# Replacements in a minibinder against an Hpt domain

The binder covers a mostly helical surface of an Hpt domain-containing protein from a Campylobacteraceae bacterium, where oily side chains lie among acidic and polar ones. Nothing here comes from an experiment: the structures and all effects on binding are computed.

Target: MKIDIESLAAKLGFENEEVAMLLEMFLETAHASMQALKVAIEMDDFDAIREHAHSIKGSAANLTLEPLYLAAKTLEEAAKAQQAIDYMQHYAQLEALISEISVPEVI

Starting binder, 89 residues: DAEEERVARALYAAFRILEGILNGNYDPVREYLDDLDSEELKEIVREMLRFYPGSSSEGSNLVKRVIFAALYHLADYPDDDDSARRRFR

Co-folded model of the target and the binder:
């Protein structure tokens, strides 16, 4: 997903530089959760899929990243219900959304 | 000098969170954070960002954990599944 830093900072009530740092921290944490989510999907571990999707959902909500929140919520709900969906396809959607997040370099 | 007191309380709160992380006991920290208002929680985030090394990936996991703990409580979640939906409305 693409992010307008100025709009997000105003929405959250932080300075632009503070939001850039929060996004950088989010990306680091999201990368770790995505690695764990991929393993959970490969192992057909529904409880772990739900857990890691929930973590991504919560982090996205805290920064009001709506497209990412909705994608993670869909995956979390599917895993909670043990639905037979293409989990790797939904993982790829999450990965694509995260890969589009660009944090401007702060000079 | 209300701003200095606010910053001092934010630093105290950050220390309480850090202590809970190091002790592995978050229940007293969670109870403490539930009593803070949104401005107090934002100040925790702001003060911790001043200590975060920026682009360095080294050893600031504790600072990140403190920040995310404060952000979690700052988000107005009436319950786990619906709270972020309300933020996006």
């Amino acid at each position: 997903m693409k992010i307008d830093i100025e709009s997000l900072a105003a929405k959250l009530g932080f300075e632009n530089e503070e939001v850039a740092m929060l996004l950088e921290m989010f990306l680091e944490t999201a990368h770790a959760s995505m690695q764990a989510l991929k393993v959970a999907i490969e192992m057909d571990d529904f409880d772990a899929i739900r857990e890691h999707a929930h973590s991504i959902k919560g982090s996205a909500a805290n920064l009001t990243l709506e497209p990412l929140y909705l994608a993670a919520k869909t995956l979390e709900e599917a895993a909670k219900a043990q639905q037979a969906i293409d989990y790797m396809q939904h993982y790829a959607q999450l990965e694509a959304l995260i890969s589009e997040i660009s944090v401007p370099e702060v000079i | 000098d209300a701003e200095e007191e606010r910053v001092a309380r934010a630093l105290y709160a950050a220390f309480r969170i850090l202590e809970g992380i190091l002790n592995g006991n978050y229940d007293p920290v969670r109870e403490y954070l539930d009593d803070l208002d949104s401005e107090e929680l934002k100040e925790i985030v702001r003060e911790m960002l001043r200590f975060y090394p920026g682009s360095s990936s080294e050893g600031s996991n504790l600072v990140k954990r403190v920040i995310f703990a404060a952000l979690y409580h700052l988000a107005d979640y009436p319950d786990d599944d619906d709270s972020a939906r309300r933020r996006f409305r």

Each round makes replacements in the binder and compares the variant with the reference, the best design so far.

## Round 1: F68M and D80S

F68M with D80S would impair recognition of the target. True? Not true; predicted recognition stays steady. In helix 4, Met68 rests against target Met25 as Phe68 did. In a loop, Ser80 removes a negative charge near target Glu76 but finds no lasting partner. The pose shifts, and the starting design remains the reference.

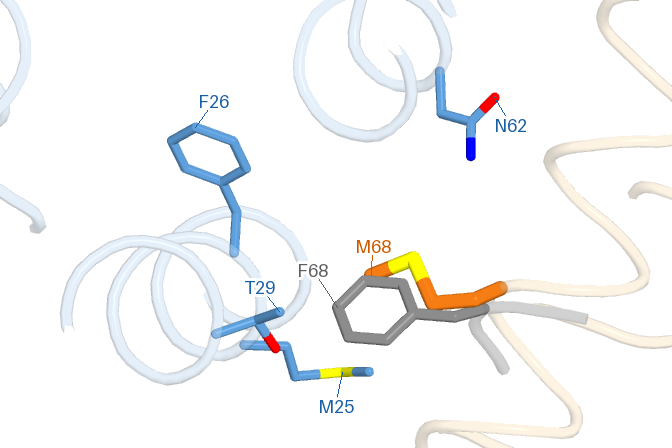
F68M near target Met25, Phe26, Thr29 and Asn62, with the old side chain gray, the new one orange and target residues blue. The close-ups each come from a single predicted structure, whose polar contacts are dashed; the discussion ignores those that don't recur across predictions.

## Round 2: K64R

Where does the K64R variant land relative to the reference? Above it in predicted binding, so it becomes the reference. Lys64, in helix 4, touches target Met25 and forms a salt bridge with Glu28; Arg64 lies against target Thr29 instead. Arginine keeps the charge and reaches farther, which may suit this spot, though the contacts leave the gain unclear.

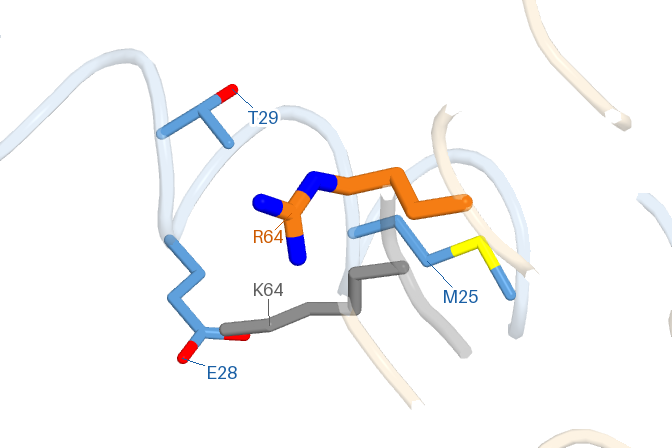
K64R beside target Met25, Glu28 and Thr29.

## Round 3: S55N and I67F

Do S55N and I67F improve binding, or are they a liability? They are a large predicted liability and are dropped. Loop residue Ser55 grazes target Glu28, while Ile67 in helix 4 sits against target Met25. The variant cannot be placed reliably. A bulky ring may crowd Met25, but either replacement could be responsible.

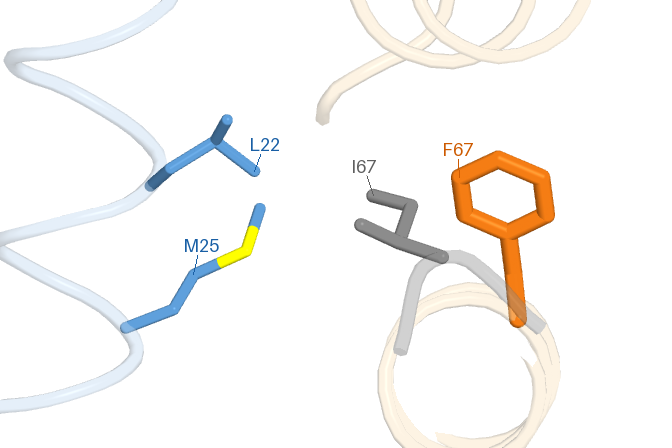
I67F, overlaid on the earlier pose, with target Leu22 and Met25.

## Round 4: S83G

Should I prioritize S83G when choosing which binders to make? There is no particular reason to; expected binding is about unchanged, and Ser83 stays. Both serine and glycine at this helix 5 position only brush target His54. Binder Leu49 loses touch with target Met25, at no evident cost.

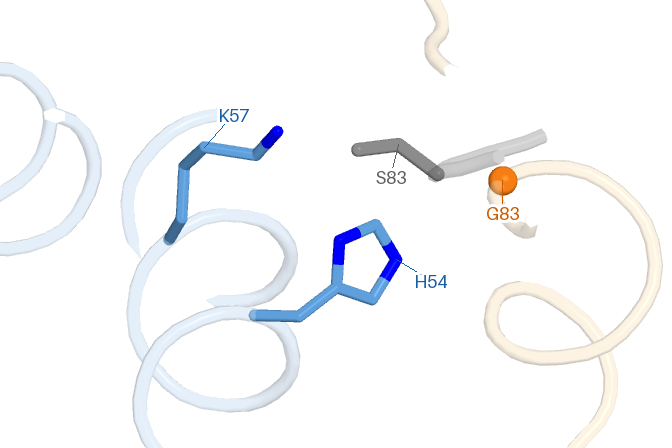
S83G near target His54 and Lys57.

## Round 5: S56M

Weaker or stronger: the binder with S56M? Neither, by prediction, so the reference stands. Loop residue Ser56 has no steady partner, and the longer methionine just reaches target Glu28. An oily side chain probably has little to offer that carboxylate.

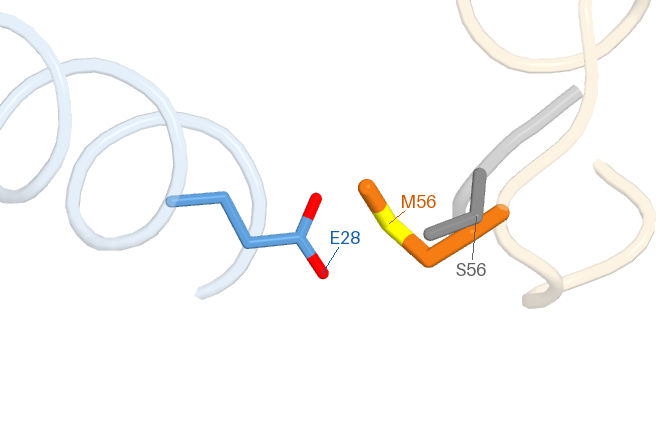
S56M near target Glu28.

## Round 6: F68L

F68L would impair recognition of the target. True? True; predicted recognition falls, and Phe68 stays. In the reference, this helix 4 ring skims target Met25, Phe26 and Asn62, whereas leucine skims only Asn62. Binder Leu49 also loses Met25, but it did so harmlessly in round 4. These faint contacts do not readily explain the decline.

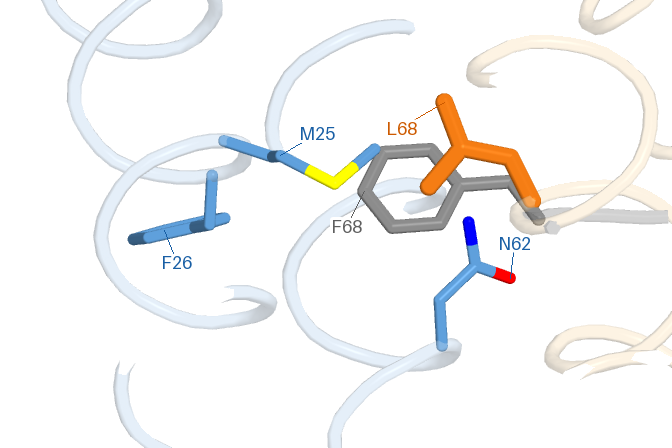
F68L with target Met25, Phe26 and Asn62.

## Round 7: V45Y and R87Y

Where does the variant with V45Y and R87Y land relative to the reference? Far below it in predicted binding, and it is discarded. Val45 in helix 3 nestles against target Phe14 and Leu22, and Arg87 in helix 5 meets target Asn62. No dependable pose emerges for the variant. Tyrosine may be too large for valine's place, though neither replacement is tested alone.

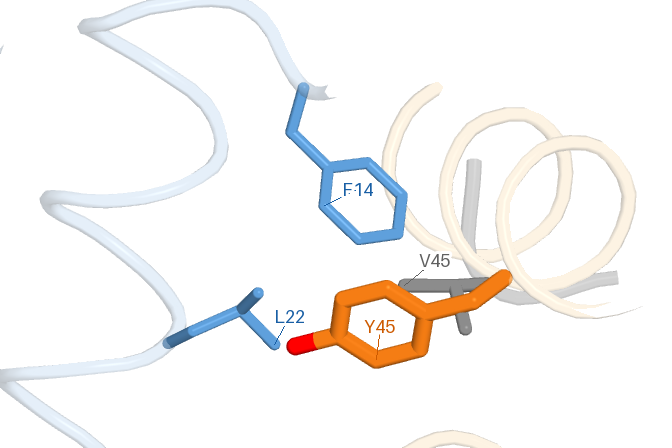
V45Y, overlaid on the earlier pose, with target Phe14 and Leu22.

## Round 8: K42R, F68D and Y72G

Do K42R, F68D and Y72G improve binding, or are they a liability? They improve predicted binding, and all are carried forward. In helix 3, Lys42 touches target Phe14; Arg42 also meets Gly13 and hydrogen-bonds to the Leu12 backbone. In helix 4, Asp68 and Gly72 graze target Asn62 as their predecessors did, though the light touches on Met25 and Phe26 go.

Binder Leu49 and Tyr77 lose target Met25 and Ala61, respectively. Arginine's backbone bond is a plausible source of the gain, but the credit belongs to the set.

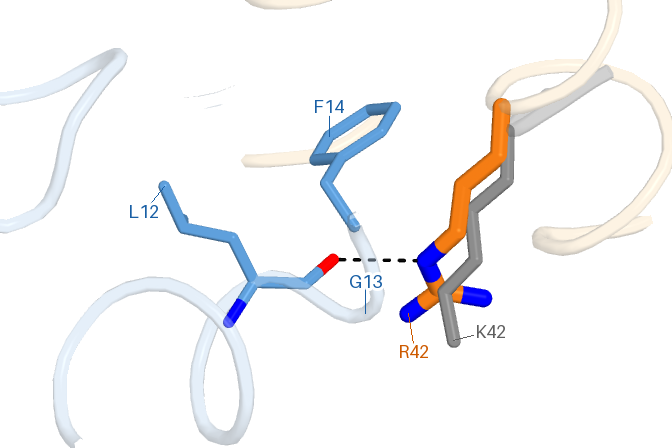
K42R beside target Leu12, Gly13 and Phe14.

## Round 9: V45I, R46E and L71F

Should I prioritize V45I, R46E and L71F? No; expected binding falls sharply, and the reference stands. Val45 and Arg46 in helix 3 and Leu71 in helix 4 surround target Phe14, and Arg46 also bonds to the target's Gly13 backbone and Glu18. The variant has no trustworthy pose. Glutamate could repel Glu18, while the larger oily residues could crowd Phe14.

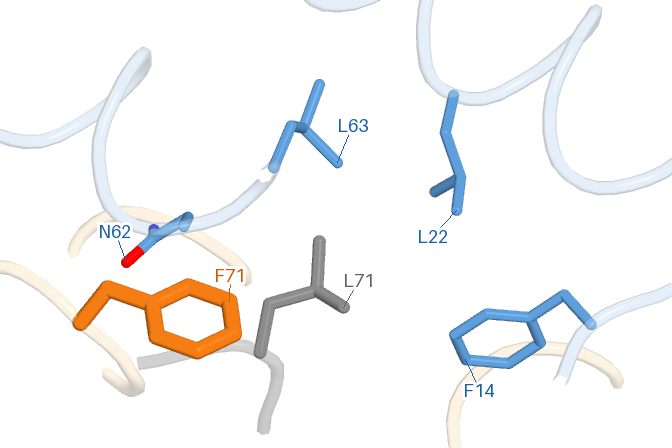
L71F, overlaid on the earlier pose, with target Phe14, Leu22, Asn62 and Leu63.

## Round 10: F88R

Weaker or stronger: the binder with F88R? Neither in the prediction, so Phe88 stays. This helix 5 position no longer holds a steady target contact, and arginine makes none either, which probably explains the tolerance. Binder Tyr77 picks up target Tyr69 without evident benefit.

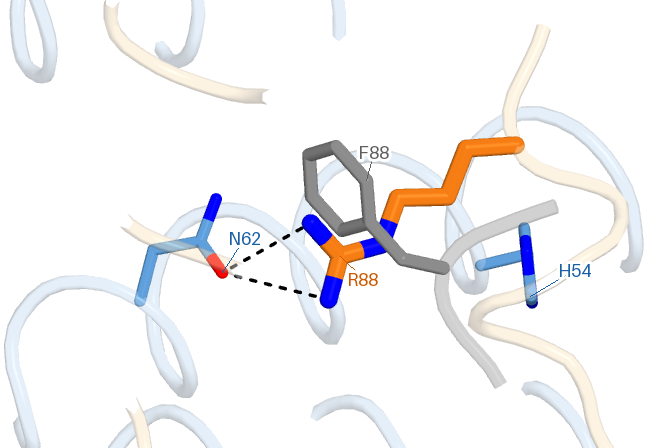
F88R near target His54 and Asn62, with the old binder overlaid on the new pose.

## Round 11: A75V and Y77K

A75V with Y77K would impair recognition of the target. True? Not true; predicted recognition improves, and both join the reference. In helix 4, Ala75 only grazes target Ala61 and Asn62, while Val75 settles against Asn62 and Thr64. Loop position 77 has no steady partner before or after.

Binder Leu71 gains target Leu22, and binder Phe88 gains target Ala61 and Glu66. Valine may fill a small gap, although its effect is not isolated.

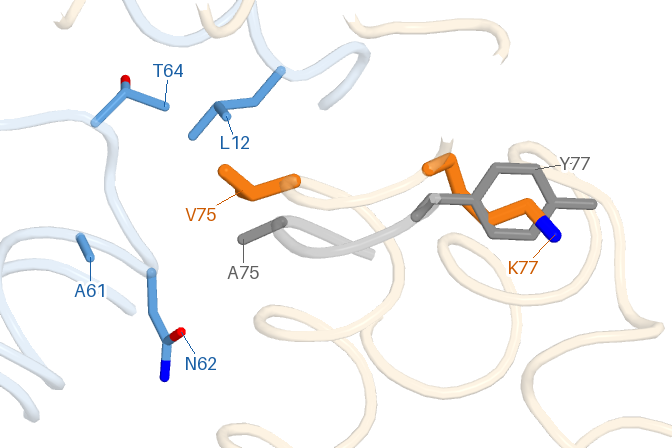
A75V and Y77K with target Leu12, Ala61, Asn62 and Thr64.

## Round 12: S55D, D68S, R87S and R89K

Where does the variant with S55D, D68S, R87S and R89K land? On par with the reference in predicted binding, so it is not adopted. Asp68 in helix 4 now has a backbone hydrogen bond with target Asn62, which Ser68 preserves, suggesting the charge is dispensable. Loop position 55 loses a faint touch on target Glu28, and position 87 in helix 5 loses similar ones on Lys11 and Thr64. Terminal Lys89 newly brushes target Tyr69.

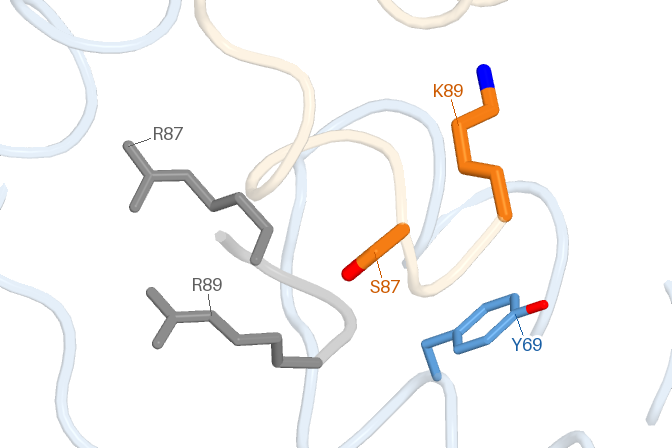
R87S and R89K near target Tyr69, with the old binder overlaid on the new pose.

## Round 13: P53K, G54T, S60Q and D76R

Do P53K, G54T, S60Q and D76R improve binding, or are they a liability? They improve modelled binding, giving a new reference. In helix 3, Lys53 lies against target Met21, where proline had no steady contact. Neighboring position 54, and positions 60 and 76 in helix 4, have no lasting target partner before or after. Lysine's hydrocarbon stem may help, as may steadier helices once proline and glycine are gone; the effects cannot be separated.

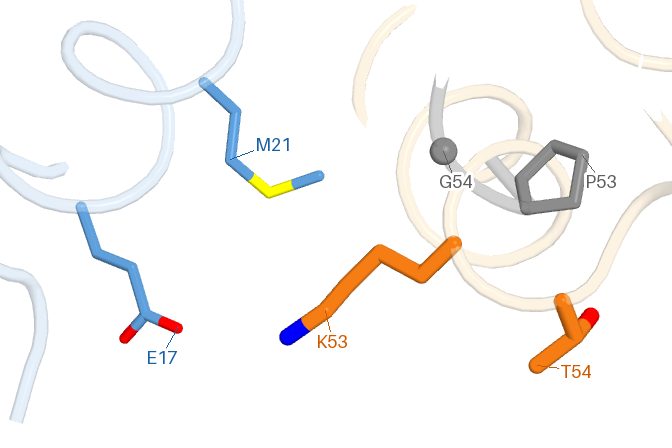
P53K and G54T near target Glu17 and Met21.

## Round 14: Y52I and L71H

Should I prioritize Y52I and L71H? No; predicted binding drops steeply, and both are rejected. Tyr52 in helix 3 covers target Met25 and hydrogen-bonds to Glu28, whereas isoleucine merely grazes Met21. In helix 4, His71 keeps target Asn62 and bonds to its backbone, but gives up leucine's contacts with Phe14 and Leu22. Binder Asp68 loses its Asn62 bond. The new polar contact apparently cannot offset these losses.

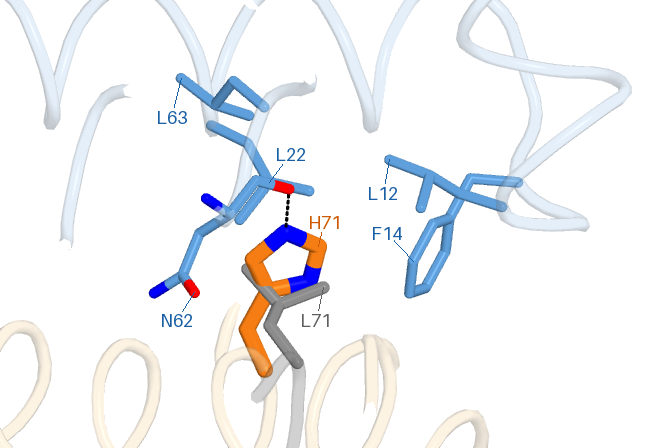
L71H with target Leu12, Phe14, Leu22, Asn62 and Leu63.

## Round 15: R42N, R46H, L49M and R64S

Weaker or stronger: the binder with R42N, R46H, L49M and R64S? Much weaker by prediction, so the reference stands. In helix 3, Asn42 and His46 lose the arginines' bonds to the target backbone, and His46 has only a hydrogen bond to target Glu18 in place of a salt bridge. Met49 keeps leucine's target partners, Glu18, Met21 and Leu22.

In helix 4, Ser64 retains target Met25 but lacks the Glu28 salt bridge that Arg64 makes in the current reference. Binder Val45 loses target Leu22. Lost reach and charge are likely causes.

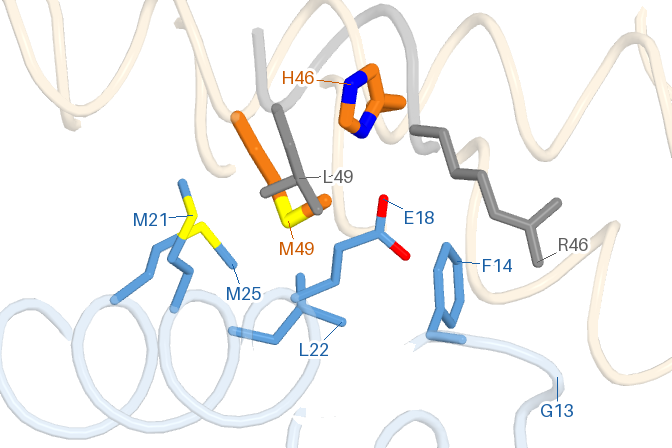
L49M and R46H with target Gly13, Phe14, Glu18, Met21, Leu22 and Met25.

## Round 16: R42M, R46Q, R64P and D68E

R42M, R46Q, R64P and D68E would impair recognition of the target. True? True; predicted recognition suffers greatly, and none is kept. Met42 and Gln46 still touch target Phe14, and Gln46 hydrogen-bonds to Glu18, but the arginines' backbone bonds and salt bridge vanish. Pro64 meets target Met25 and Thr29, loses the Glu28 bridge and may distort helix 4.

Glu68 keeps the bond to target Asn62 and adds one to Ser59, while binder Val45 and Val75 lose target Leu22 and Asn62, respectively. Removing the arginines is again a plausible cause.

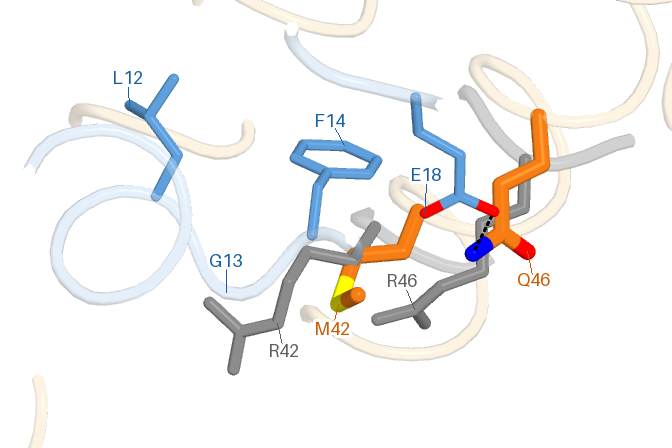
R46Q and R42M with target Leu12, Gly13, Phe14 and Glu18.

## Round 17: L49H and K53H

Where does the variant with L49H and K53H land? Below the reference in predicted binding, so it is set aside. In helix 3, His49 keeps target Met21 but loses Glu18 and Leu22, and His53 lets go of Met21. Binder Arg42 gains a bond to the target's Gly13 backbone, while Arg64 loses its Glu28 bridge. Polar rings probably cover this oily stretch less well.

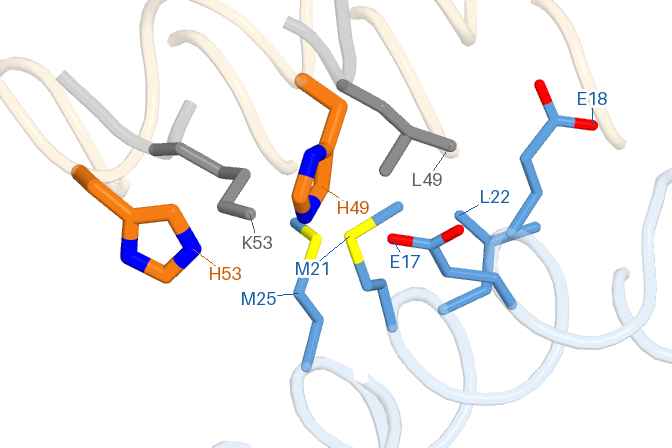
L49H and K53H with target Glu17, Glu18, Met21, Leu22 and Met25.

## Round 18: R46N and Y52V

Do R46N and Y52V improve binding, or are they a liability? They are a major predicted liability and are discarded. In helix 3, Asn46 keeps target Phe14 but loses Gly13 and Glu18. Val52 only brushes target Met21, giving up Met25 and Glu28. Both side chains seem too short to reach their former polar partners.

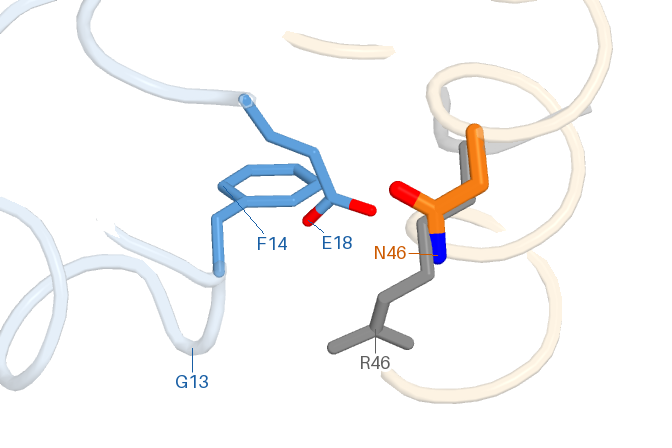
R46N with target Gly13, Phe14 and Glu18.

## Round 19: L18V, V45I, L71Q and V75L

Should I prioritize L18V, V45I, L71Q and V75L? No; expected binding falls a long way, and the reference stands. Position 18 in helix 1 has no steady target contact either way, and Ile45 keeps valine's contacts with target Phe14 and Leu22. In helix 4, Gln71 loses both of those residues and Leu75 loses target Thr64, though each still meets Asn62. Binder Asp68 loses its Asn62 bond. A polar side chain at 71 is again a suspect.

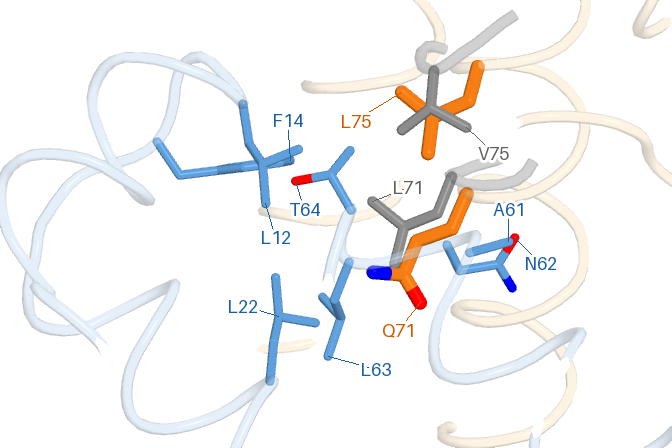
L71Q and V75L with target Leu12, Phe14, Leu22, Ala61, Asn62, Leu63 and Thr64.

## The final design

The best design comes from round 13 and carries K42R, P53K, G54T, S60Q, K64R, F68D, Y72G, A75V, D76R and Y77K. Its predicted binding is far better than the starting design's, and its interface is modelled with confidence.

Final binder: DAEEERVARALYAAFRILEGILNGNYDPVREYLDDLDSEELREIVREMLRFYKTSSSEGQNLVRRVIDAALGHLVRKPDDDDSARRRFR

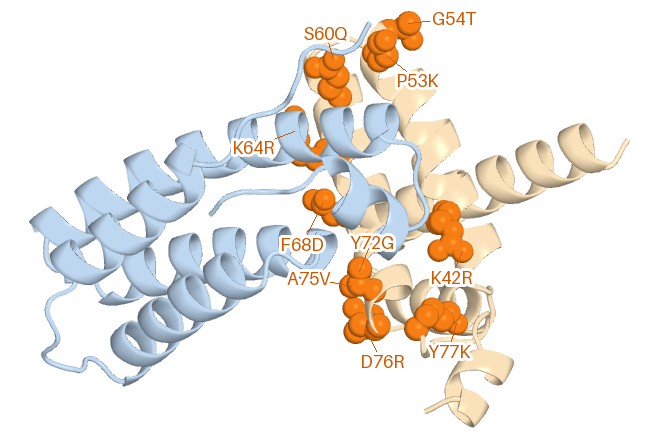
The final complex, with the target pale blue, the binder pale orange and side chains that differ from the start as orange spheres.

## What this target wants

The predictions favor an oily center on binder helices 3 and 4. Val45, Leu49, Ile67, Leu71 and Leu74 cover target Phe14, Met21, Leu22 and Met25, with Lys53 adding to the cover of Met21. Val75 fits against target Asn62 and Thr64, and position 68, as aspartate or serine, makes a backbone bond with Asn62.

Around that center they favor long side chains that donate hydrogen bonds: binder Arg42 and Arg46 for the target's Leu12 and Gly13 backbone and Glu18, and binder Tyr52 and Arg64 for target Glu28.

They disfavor removing those arginines, shortening Tyr52, placing polar residues at 49 or 71, and adding aromatic bulk at 45, 67 or 71. These warnings all come from combined replacements, so the cost of each alone remains uncertain.